The target is the bacterial protein YunG.

Target sequence: MTTGCPSLTGLYHKLREAWSVETGGKWRPDNPAAGQCSVTALVVQAQLGGEILKTDVNGAWHFYNQVDGRRVDFTMSQFDSPIGYDDQPSNRQEALDDTSMKQYELLLGRIRSG

Starting binder sequence: MTFEEREARIISYFDLFYTGEITDEQADEMFEFFDNAPEELRKKYPDEYAEFKRQIAIRRAAAAAAALGLKLFN

The two are predicted to dock like this:
Amino acid sequence: MTTGCPSLTGLYHKLREAWSVETGGKWRPDNPAAGQCSVTALVVQAQLGGEILKTDVNGAWHFYNQVDGRRVDFTMSQFDSPIGYDDQPSNRQEALDDTSMKQYELLLGRIRSG
Amino acid sequence: MTFEEREARIISYFDLFYTGEITDEQADEMFEFFDNAPEELRKKYPDEYAEFKRQIAIRRAAAAAAALGLKLFN
């Protein structure tokens, strides 16, 4: 029964391997989560369900997830200091506006093939 | 404890970390548990553990600075 539920650690592992400059242009080997927050929020919602959330970080939106009532932020590692989480409601369209359908389909396809 | 039981515990600490629910006590438990795990298991999650350690250190430094009232510019 438990093997049918995606784990957060398993998904994070796949995400780290799938992130690239093609899924987010700020990607670097020493900061692979850079520029990946919106595309990742879309993929996490597709894989685990739940809602997309946002918070302001230095004047720009940072996107993340709520899964089973709990906050999940796989891209917090891009930041060098703790950030605040306002848990503001967002949606797929807002996250897509911060990335592209092509980048989303690329990341999703890598997660599903890996 | 079996390899699978050890792995499940490591994953539970990571999952607490990804949700932001991990306490400093739990982080210390994870440091000891992971560092004493079999090499085969440690090699499965090297980037995850490195990031875990980095982020806990960042969090603790920020908390320590706040608690001590550090005056960086006065």
């Amino acid at each position: 029964m438990t093997t049918g539920c995606p784990s957060l650690t398993g998904l994070y592992h796949k995400l780290r391997e799938a992130w690239s400059v093609e899924t987010g242009g700020k990607w670097r080997p020493d900061n692979p989560a850079a520029g990946q927050c919106s595309v990742t929020a879309l993929v996490v919602q597709a894989q685990l369900g739940g809602e997309i959330l946002k918070t302001d970080v230095n004047g720009a939106w940072h996107f993340y997830n709520q899964v089973d009532g709990r906050r999940v932020d796989f891209t917090m590692s891009q930041f060098d200091s703790p950030i605040g989480y306002d848990d503001q409601p967002s949606n797929r369209q807002e996250a897509l506006d911060d990335t592209s359908m092509k980048q989303y389909e690329l990341l999703l396809g890598r997660i599903r093939s890996g | 404890m079996t390899f699978e039981e050890r792995e499940a515990r490591i994953i539970s600490y990571f999952d607490l970390f990804y949700t932001g629910e991990i306490t400093d006590e739990q982080a210390d438990e994870m440091f000891e548990f992971f560092d004493n795990a079999p090499e085969e298991l440690r090699k499965k999650y090297p980037d995850e553990y490195a990031e875990f350690k980095r982020q806990i250190a960042i969090r603790r430094a920020a908390a320590a600075a706040a608690a001590l009232g550090l005056k960086l510019f006065n």

Every structure and outcome described here is a computed prediction rather than a measurement.

## Trial 1: F17H

The predicted binding outlook for F17H is strongly positive against the template, meaning the best design so far, which here is the starting binder. Binder position 17 lies in helix 1, where phenylalanine rests against target M76. Histidine keeps that contact with a smaller, more polar ring, and the neighbouring binder residue Y18 gains a backbone-to-backbone hydrogen bond with target D73. A reasonable inference is that histidine lets this end of the helix settle more snugly against the target loop. F17H is carried forward into the template.

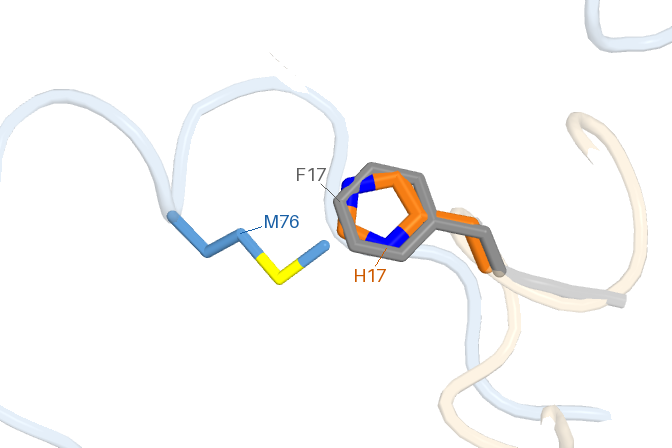
Close-up of F17H beside target M76, with the old side chain in gray, the new one in orange and the target in blue. Here and below, any dashes link polar atoms that lie close in one sampled model; only those that persist from model to model count as bonds in the text.

## Trial 2: E51K

For the binder in complex with YunG, E51K is predicted to be a strongly affinity-reducing substitution. In the template, E51 of binder helix 4 lies against target S77. With lysine there, the binder can no longer be placed reliably on the target. Reversing the charge may bring repulsion from nearby target R16, although no dependable structure is available to check this. The template keeps E51.

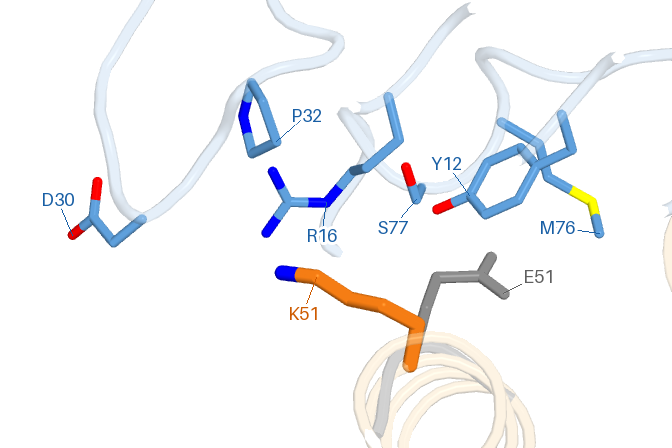
Close-up of E51K, with target residues including Y12, R16, M76 and S77.

## Trial 3: D47K

In terms of predicted binding, D47K is neither a gain nor a loss relative to the template. Aspartate at this helix 4 position touches target R16. Lysine does so too, and adds a salt bridge with target E17. With both a positive and a negative target residue within reach, the reversal may simply trade one attraction for another. The substitution is not kept.

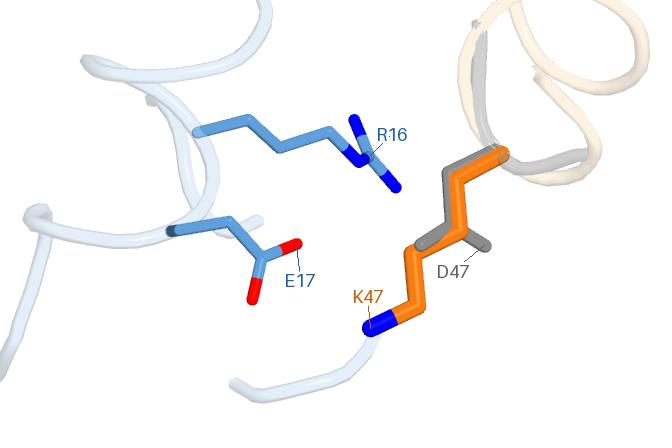
Close-up of D47K with target R16 and E17.

## Trial 4: K44L

The computed binding outlook for K44L is neutral. K44, in binder helix 3, only grazes target H13, and leucine does the same. Replacing a charged side chain with a hydrophobic one tends to pay when the new surface becomes buried, and this position seems too peripheral for that. The template is unchanged.

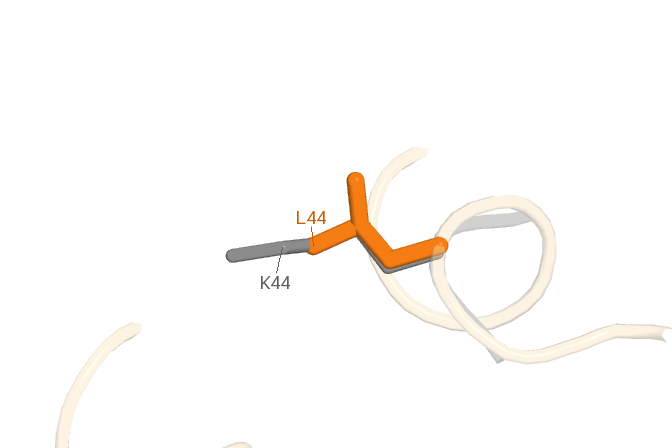
Close-up of K44L, with no target residue near enough to be drawn.

## Trial 5: L16Y

In the modelled complex, L16Y is a substitution that sharply reduces affinity. L16 of binder helix 1 makes only glancing contact with target R70, yet the tyrosine variant has no trustworthy bound arrangement. So slight a contact does not explain so large a loss. The bulkier ring might disturb the binder's own packing or the seating of helix 1. Leucine stays.

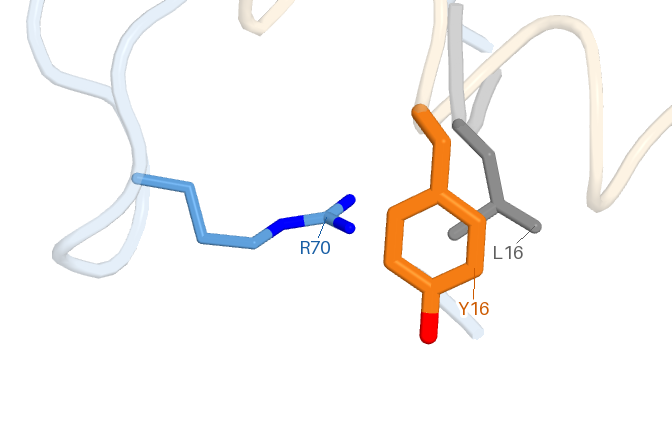
Close-up of L16Y with target R70.

## Trial 6: D15I

For predicted binding, D15I is a large step backward from the template. D15, in binder helix 1, sits against target L8 and hydrogen bonds to both the backbone and the side chain of target T9. A carboxylate is well suited to accepting hydrogen bonds from a backbone amide and a threonine hydroxyl. The isoleucine side chain can accept none, which probably explains why the variant finds no convincing position on the target. D15 is retained.

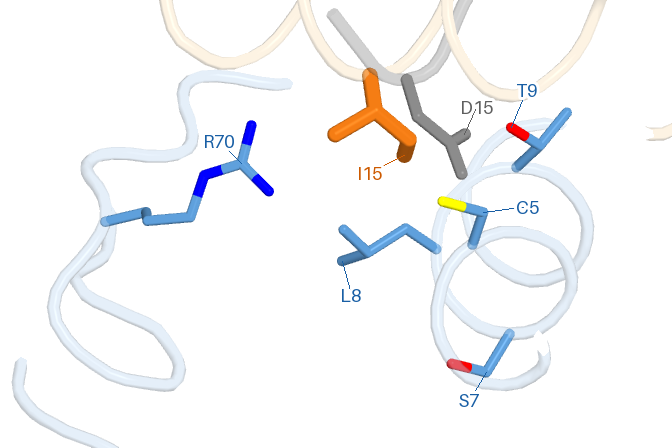
Close-up of D15I with target C5, S7, L8, T9 and R70.

## Trial 7: E48P

The expected binding outlook for E48P is strongly negative. E48 of binder helix 4 leans on target Y12 and hydrogen bonds to target H13, whereas the placement of the proline variant is uncertain. Proline removes the carboxylate, and it can also distort a helix because it lacks a backbone amide hydrogen. Either effect could be responsible, and this trial cannot separate them. The template keeps E48.

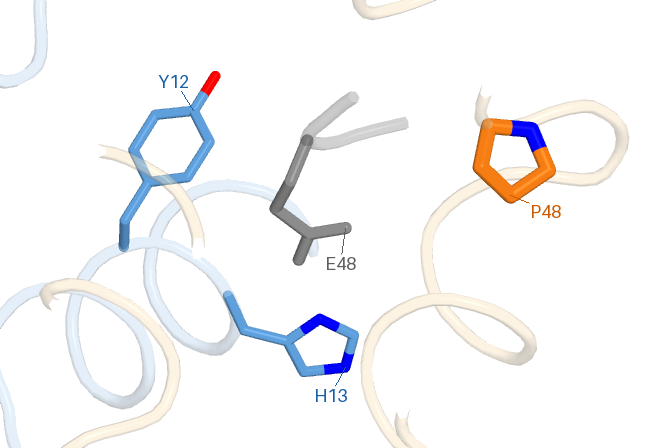
Close-up of E48P, with the variant laid onto the template's pose beside target Y12 and H13.

## Trial 8: I11L

For the binder paired with YunG, I11L is computed to be strongly affinity-reducing. I11, in helix 1, presses against target T9 and also hydrogen bonds to it through the binder backbone. Leucine still touches that threonine, but the hydrogen bond disappears, as does the one from binder D15 to the backbone of target T9.

Isoleucine and leucine differ only in where they branch, so the likely lesson concerns shape: a small change in packing can pull neighbouring polar groups out of alignment. Isoleucine stays.

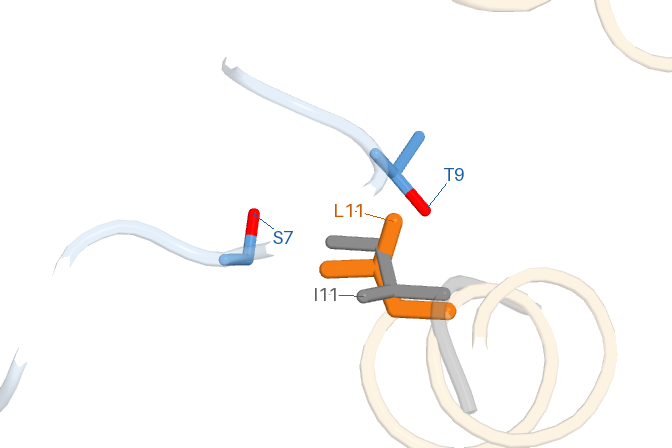
Close-up of I11L with target S7 and T9.

## Trial 9: D15L

In terms of modelled binding, D15L falls far behind the template. The helix 1 aspartate that touches target L8 and hydrogen bonds to target T9 is again removed, and again no reliable complex emerges. Leucine resembles aspartate in branching more closely than isoleucine does, so the shared result suggests that the missing polar group matters more than the outline of the side chain. D15 remains.

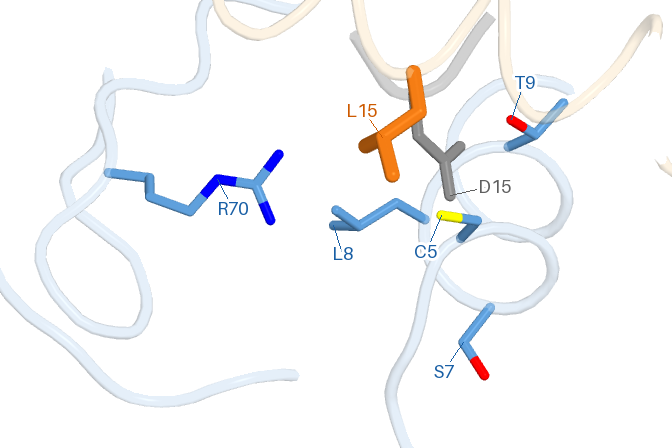
Close-up of D15L with target C5, S7, L8, T9 and R70.

## Trial 10: E21K

The predicted binding outlook for E21K is negative. E21, in the loop after binder helix 1, forms a salt bridge with target R70, while lysine hardly reaches that arginine. The decline probably reflects an attractive charge pair giving way to like charges. It is smaller than the losses at binder D15, suggesting a supporting role for this bridge. The template keeps E21.

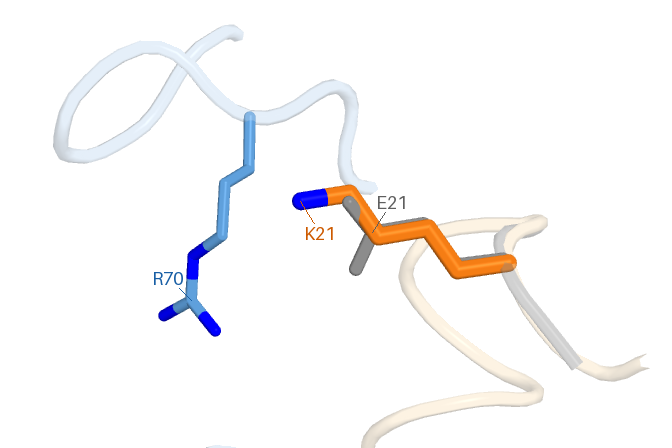
Close-up of E21K with target R70.

## Trial 11: Q55E

In the predicted complex, Q55E is an affinity-neutral substitution. Q55 of binder helix 4 contacts target S77. Glutamate extends the contact to target M76 and hydrogen bonds to the backbone of target S77. Elsewhere, binder E51 gains a hydrogen bond to target Y12 and contact with target R16, and binder R54 gains a hydrogen bond to the backbone of target F79.

These additions bring no clear advantage, perhaps because stripping water from a charged group costs as much as they return. Q55E is not adopted.

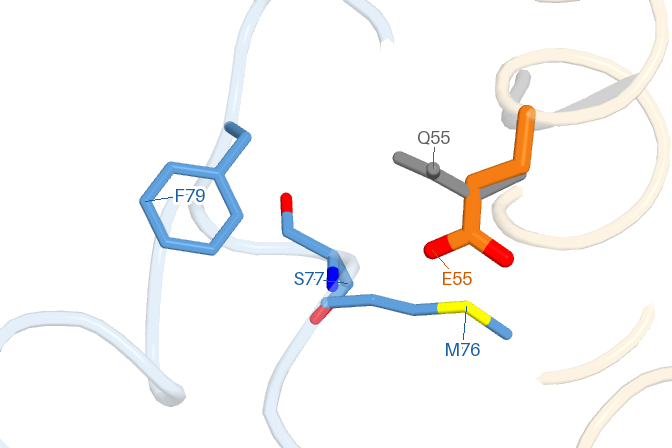
Close-up of Q55E with target M76, S77 and F79.

## Trial 12: Q55M

In terms of predicted binding, Q55M is an improvement over the template. Where glutamine meets only target S77, methionine lies against target M76 as well. Other contacts along helix 4 shift: binder E51 now touches and hydrogen bonds to target Y12, and packing against target R16 passes from binder D47 to binder E48.

Glutamate at position 55 also reaches target M76, so reach alone is unlikely to be the reason. More plausibly, a flexible, nonpolar side chain covers the target methionine without the cost of burying a charge. Q55M joins F17H in the template.

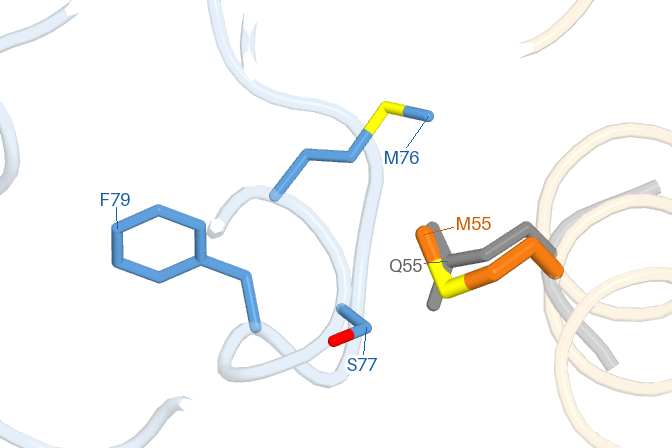
Close-up of Q55M with target M76, S77 and F79.

## Trial 13: E51Y

The computed binding outlook for E51Y is strongly negative. In the current template, E51 of helix 4 touches and hydrogen bonds to target Y12 and S77, and forms a salt bridge with target R16. The tyrosine variant yields no dependable binding mode. Its large, uncharged ring cannot replace the salt bridge and may crowd the site. Together with E51K, this suggests a preference for an acidic side chain, and E51 stays.

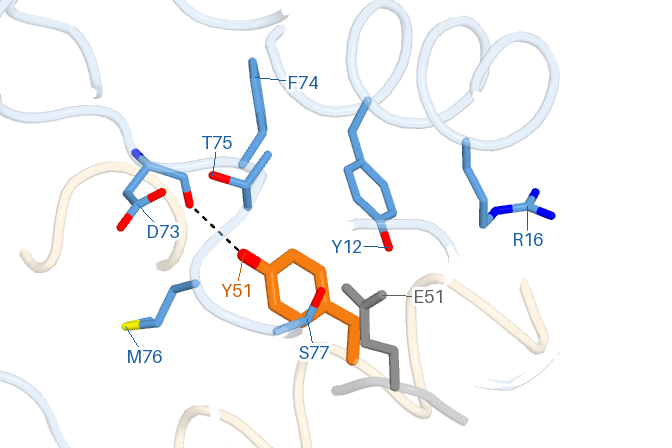
Close-up of E51Y, with target residues including Y12, R16, F74, M76 and S77.

## Trial 14: K44F

For the binder on YunG, K44F is expected to be affinity-neutral. Like the lysine it replaces in helix 3, phenylalanine merely brushes target H13. Neither an aliphatic nor an aromatic substitution makes headway here, which fits a position at the rim of the interface. The template keeps K44.

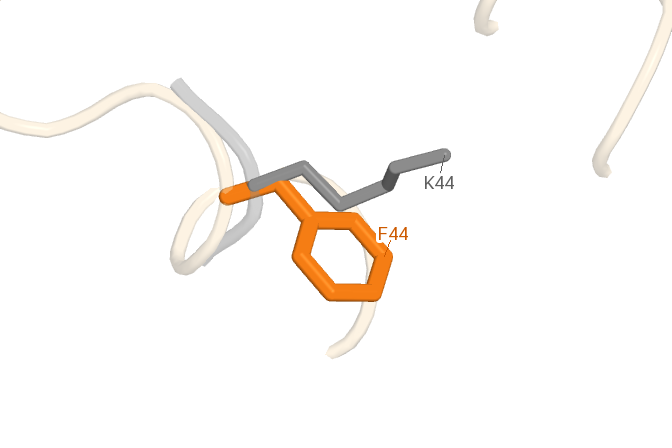
Close-up of K44F, with no target residue close enough to appear.

## Trial 15: Y49F

In modelled binding, Y49F is level with the template. Neither ring at this helix 4 position makes lasting contact with the target, so the hydroxyl appears dispensable. Binder R54 picks up a hydrogen bond to the backbone of target F79, but as with Q55E, no overall benefit accompanies it. The substitution is set aside.

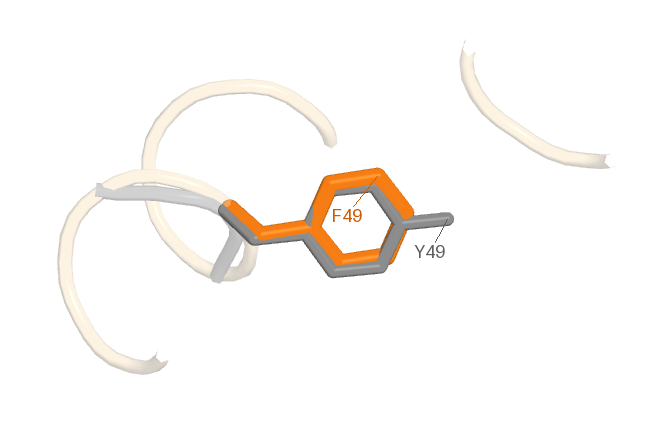
Close-up of Y49F, with no target residue near enough to be shown.

## Trial 16: A8E

The predicted binding outlook for A8E is neutral. Although position 8 belongs to binder helix 1, neither alanine nor glutamate engages the target consistently. The added carboxylate presumably stays in water, where it has little influence on the interface. The template is unchanged.

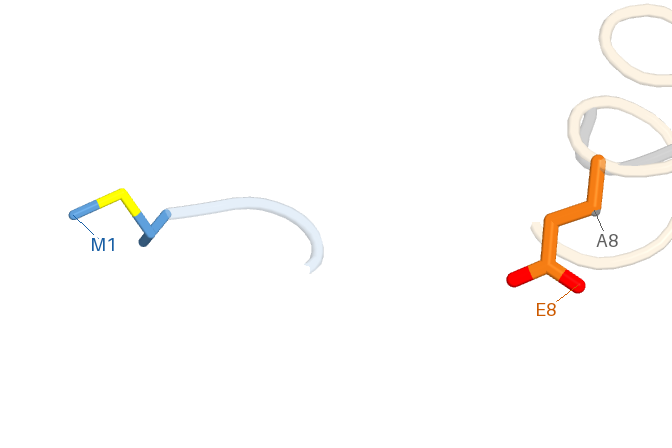
Close-up of A8E with target M1.

## Trial 17: D47K

On the template that now carries M55, D47K is again predicted to be affinity-neutral. D47 of helix 4 now only skims target R16. Lysine lies against that arginine, bringing like charges close, and binder E48 loses its own contact with it. Meanwhile, binder R54 gains a salt bridge with target D80. These effects may roughly cancel, and D47 is retained.

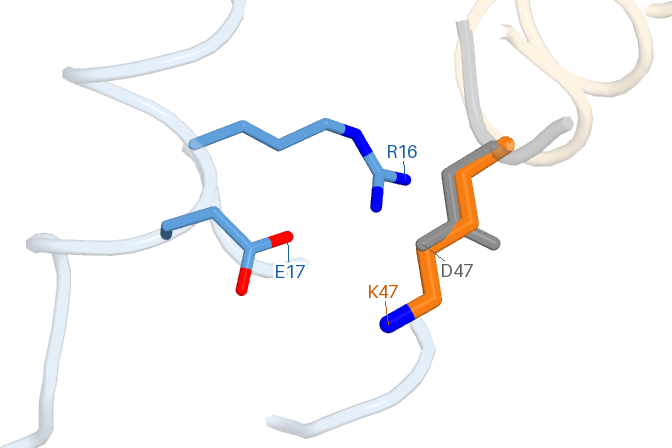
Close-up of D47K with target R16 and E17.

## Trial 18: I58H

In terms of computed binding, I58H neither gains nor loses ground against the template. I58 of binder helix 4 spreads across target loop residues D80, S81 and P82. Histidine narrows this to target D80 but hydrogen bonds to its backbone. Broader packing seems to be exchanged for a polar contact of similar worth. The template keeps I58.

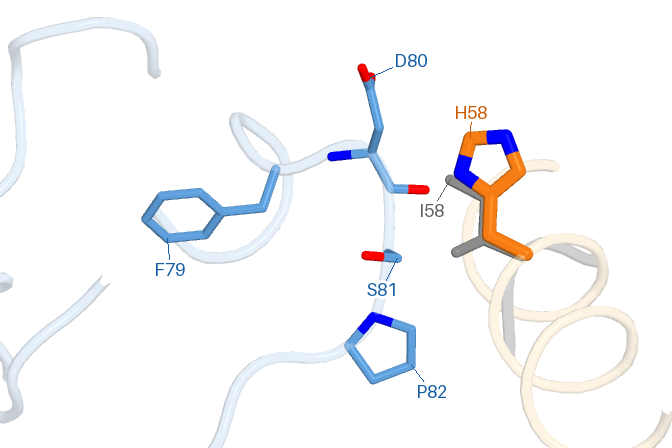
Close-up of I58H with target F79, D80, S81 and P82.

## Trial 19: E32K

The expected binding outlook for E32K is neutral. Position 32, in binder helix 2, has no persistent target contact as either glutamate or lysine. The same reversal is costly at binder positions 21 and 51, so local partners appear to matter more than the binder's net charge. E32K is not carried forward.

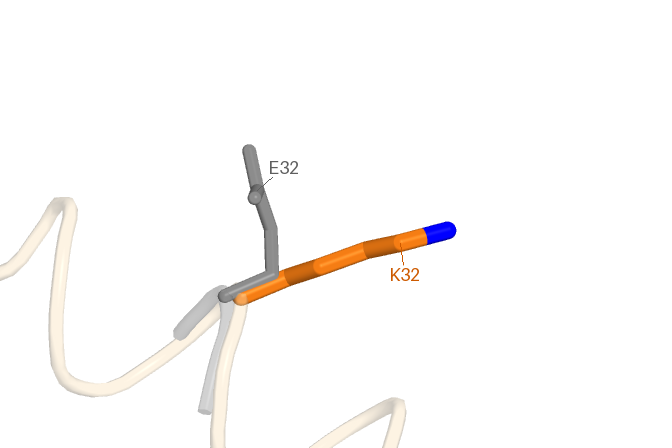
Close-up of E32K, with no target residue close enough to be drawn.

## What the predictions favor

The best design overall carries F17H/Q55M. It is predicted to bind far better than the starting binder, and its interface is modelled with confidence.

Final binder sequence: MTFEEREARIISYFDLHYTGEITDEQADEMFEFFDNAPEELRKKYPDEYAEFKRMIAIRRAAAAAAALGLKLFN

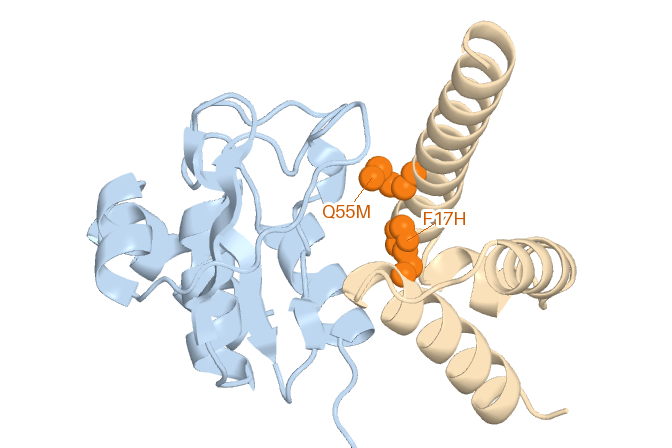
The whole final complex, with the target in pale blue, the binder in pale orange and the F17H/Q55M side chains as orange spheres.

The predictions favor a binder that meets YunG with helices 1 and 4. In helix 1, the fit around target T9 calls for isoleucine at position 11 and a hydrogen-bonding aspartate at 15. Histidine is preferred to phenylalanine at binder position 17, beside target M76, and an acidic residue at loop position 21 complements target R70. Binder Y18 contacts target L8, T9, Y12, D73 and F74, while binder F14 and Y45 also touch target T9, though no trial tests these three positions.

In helix 4, the predictions favor glutamates at 48 and 51, which between them engage target Y12, H13, R16 and S77, and a nonpolar methionine at 55 against target M76 and S77. Binder position 58 accepts either isoleucine or histidine, and the substitutions tried at 8, 32, 44, 47 and 49 make little predicted difference.

The binder substitutions to avoid, on these predictions, are hydrophobic replacements for D15, leucine at 11, tyrosine at 16 or 51, proline at 48, and charge reversal at 21 or 51.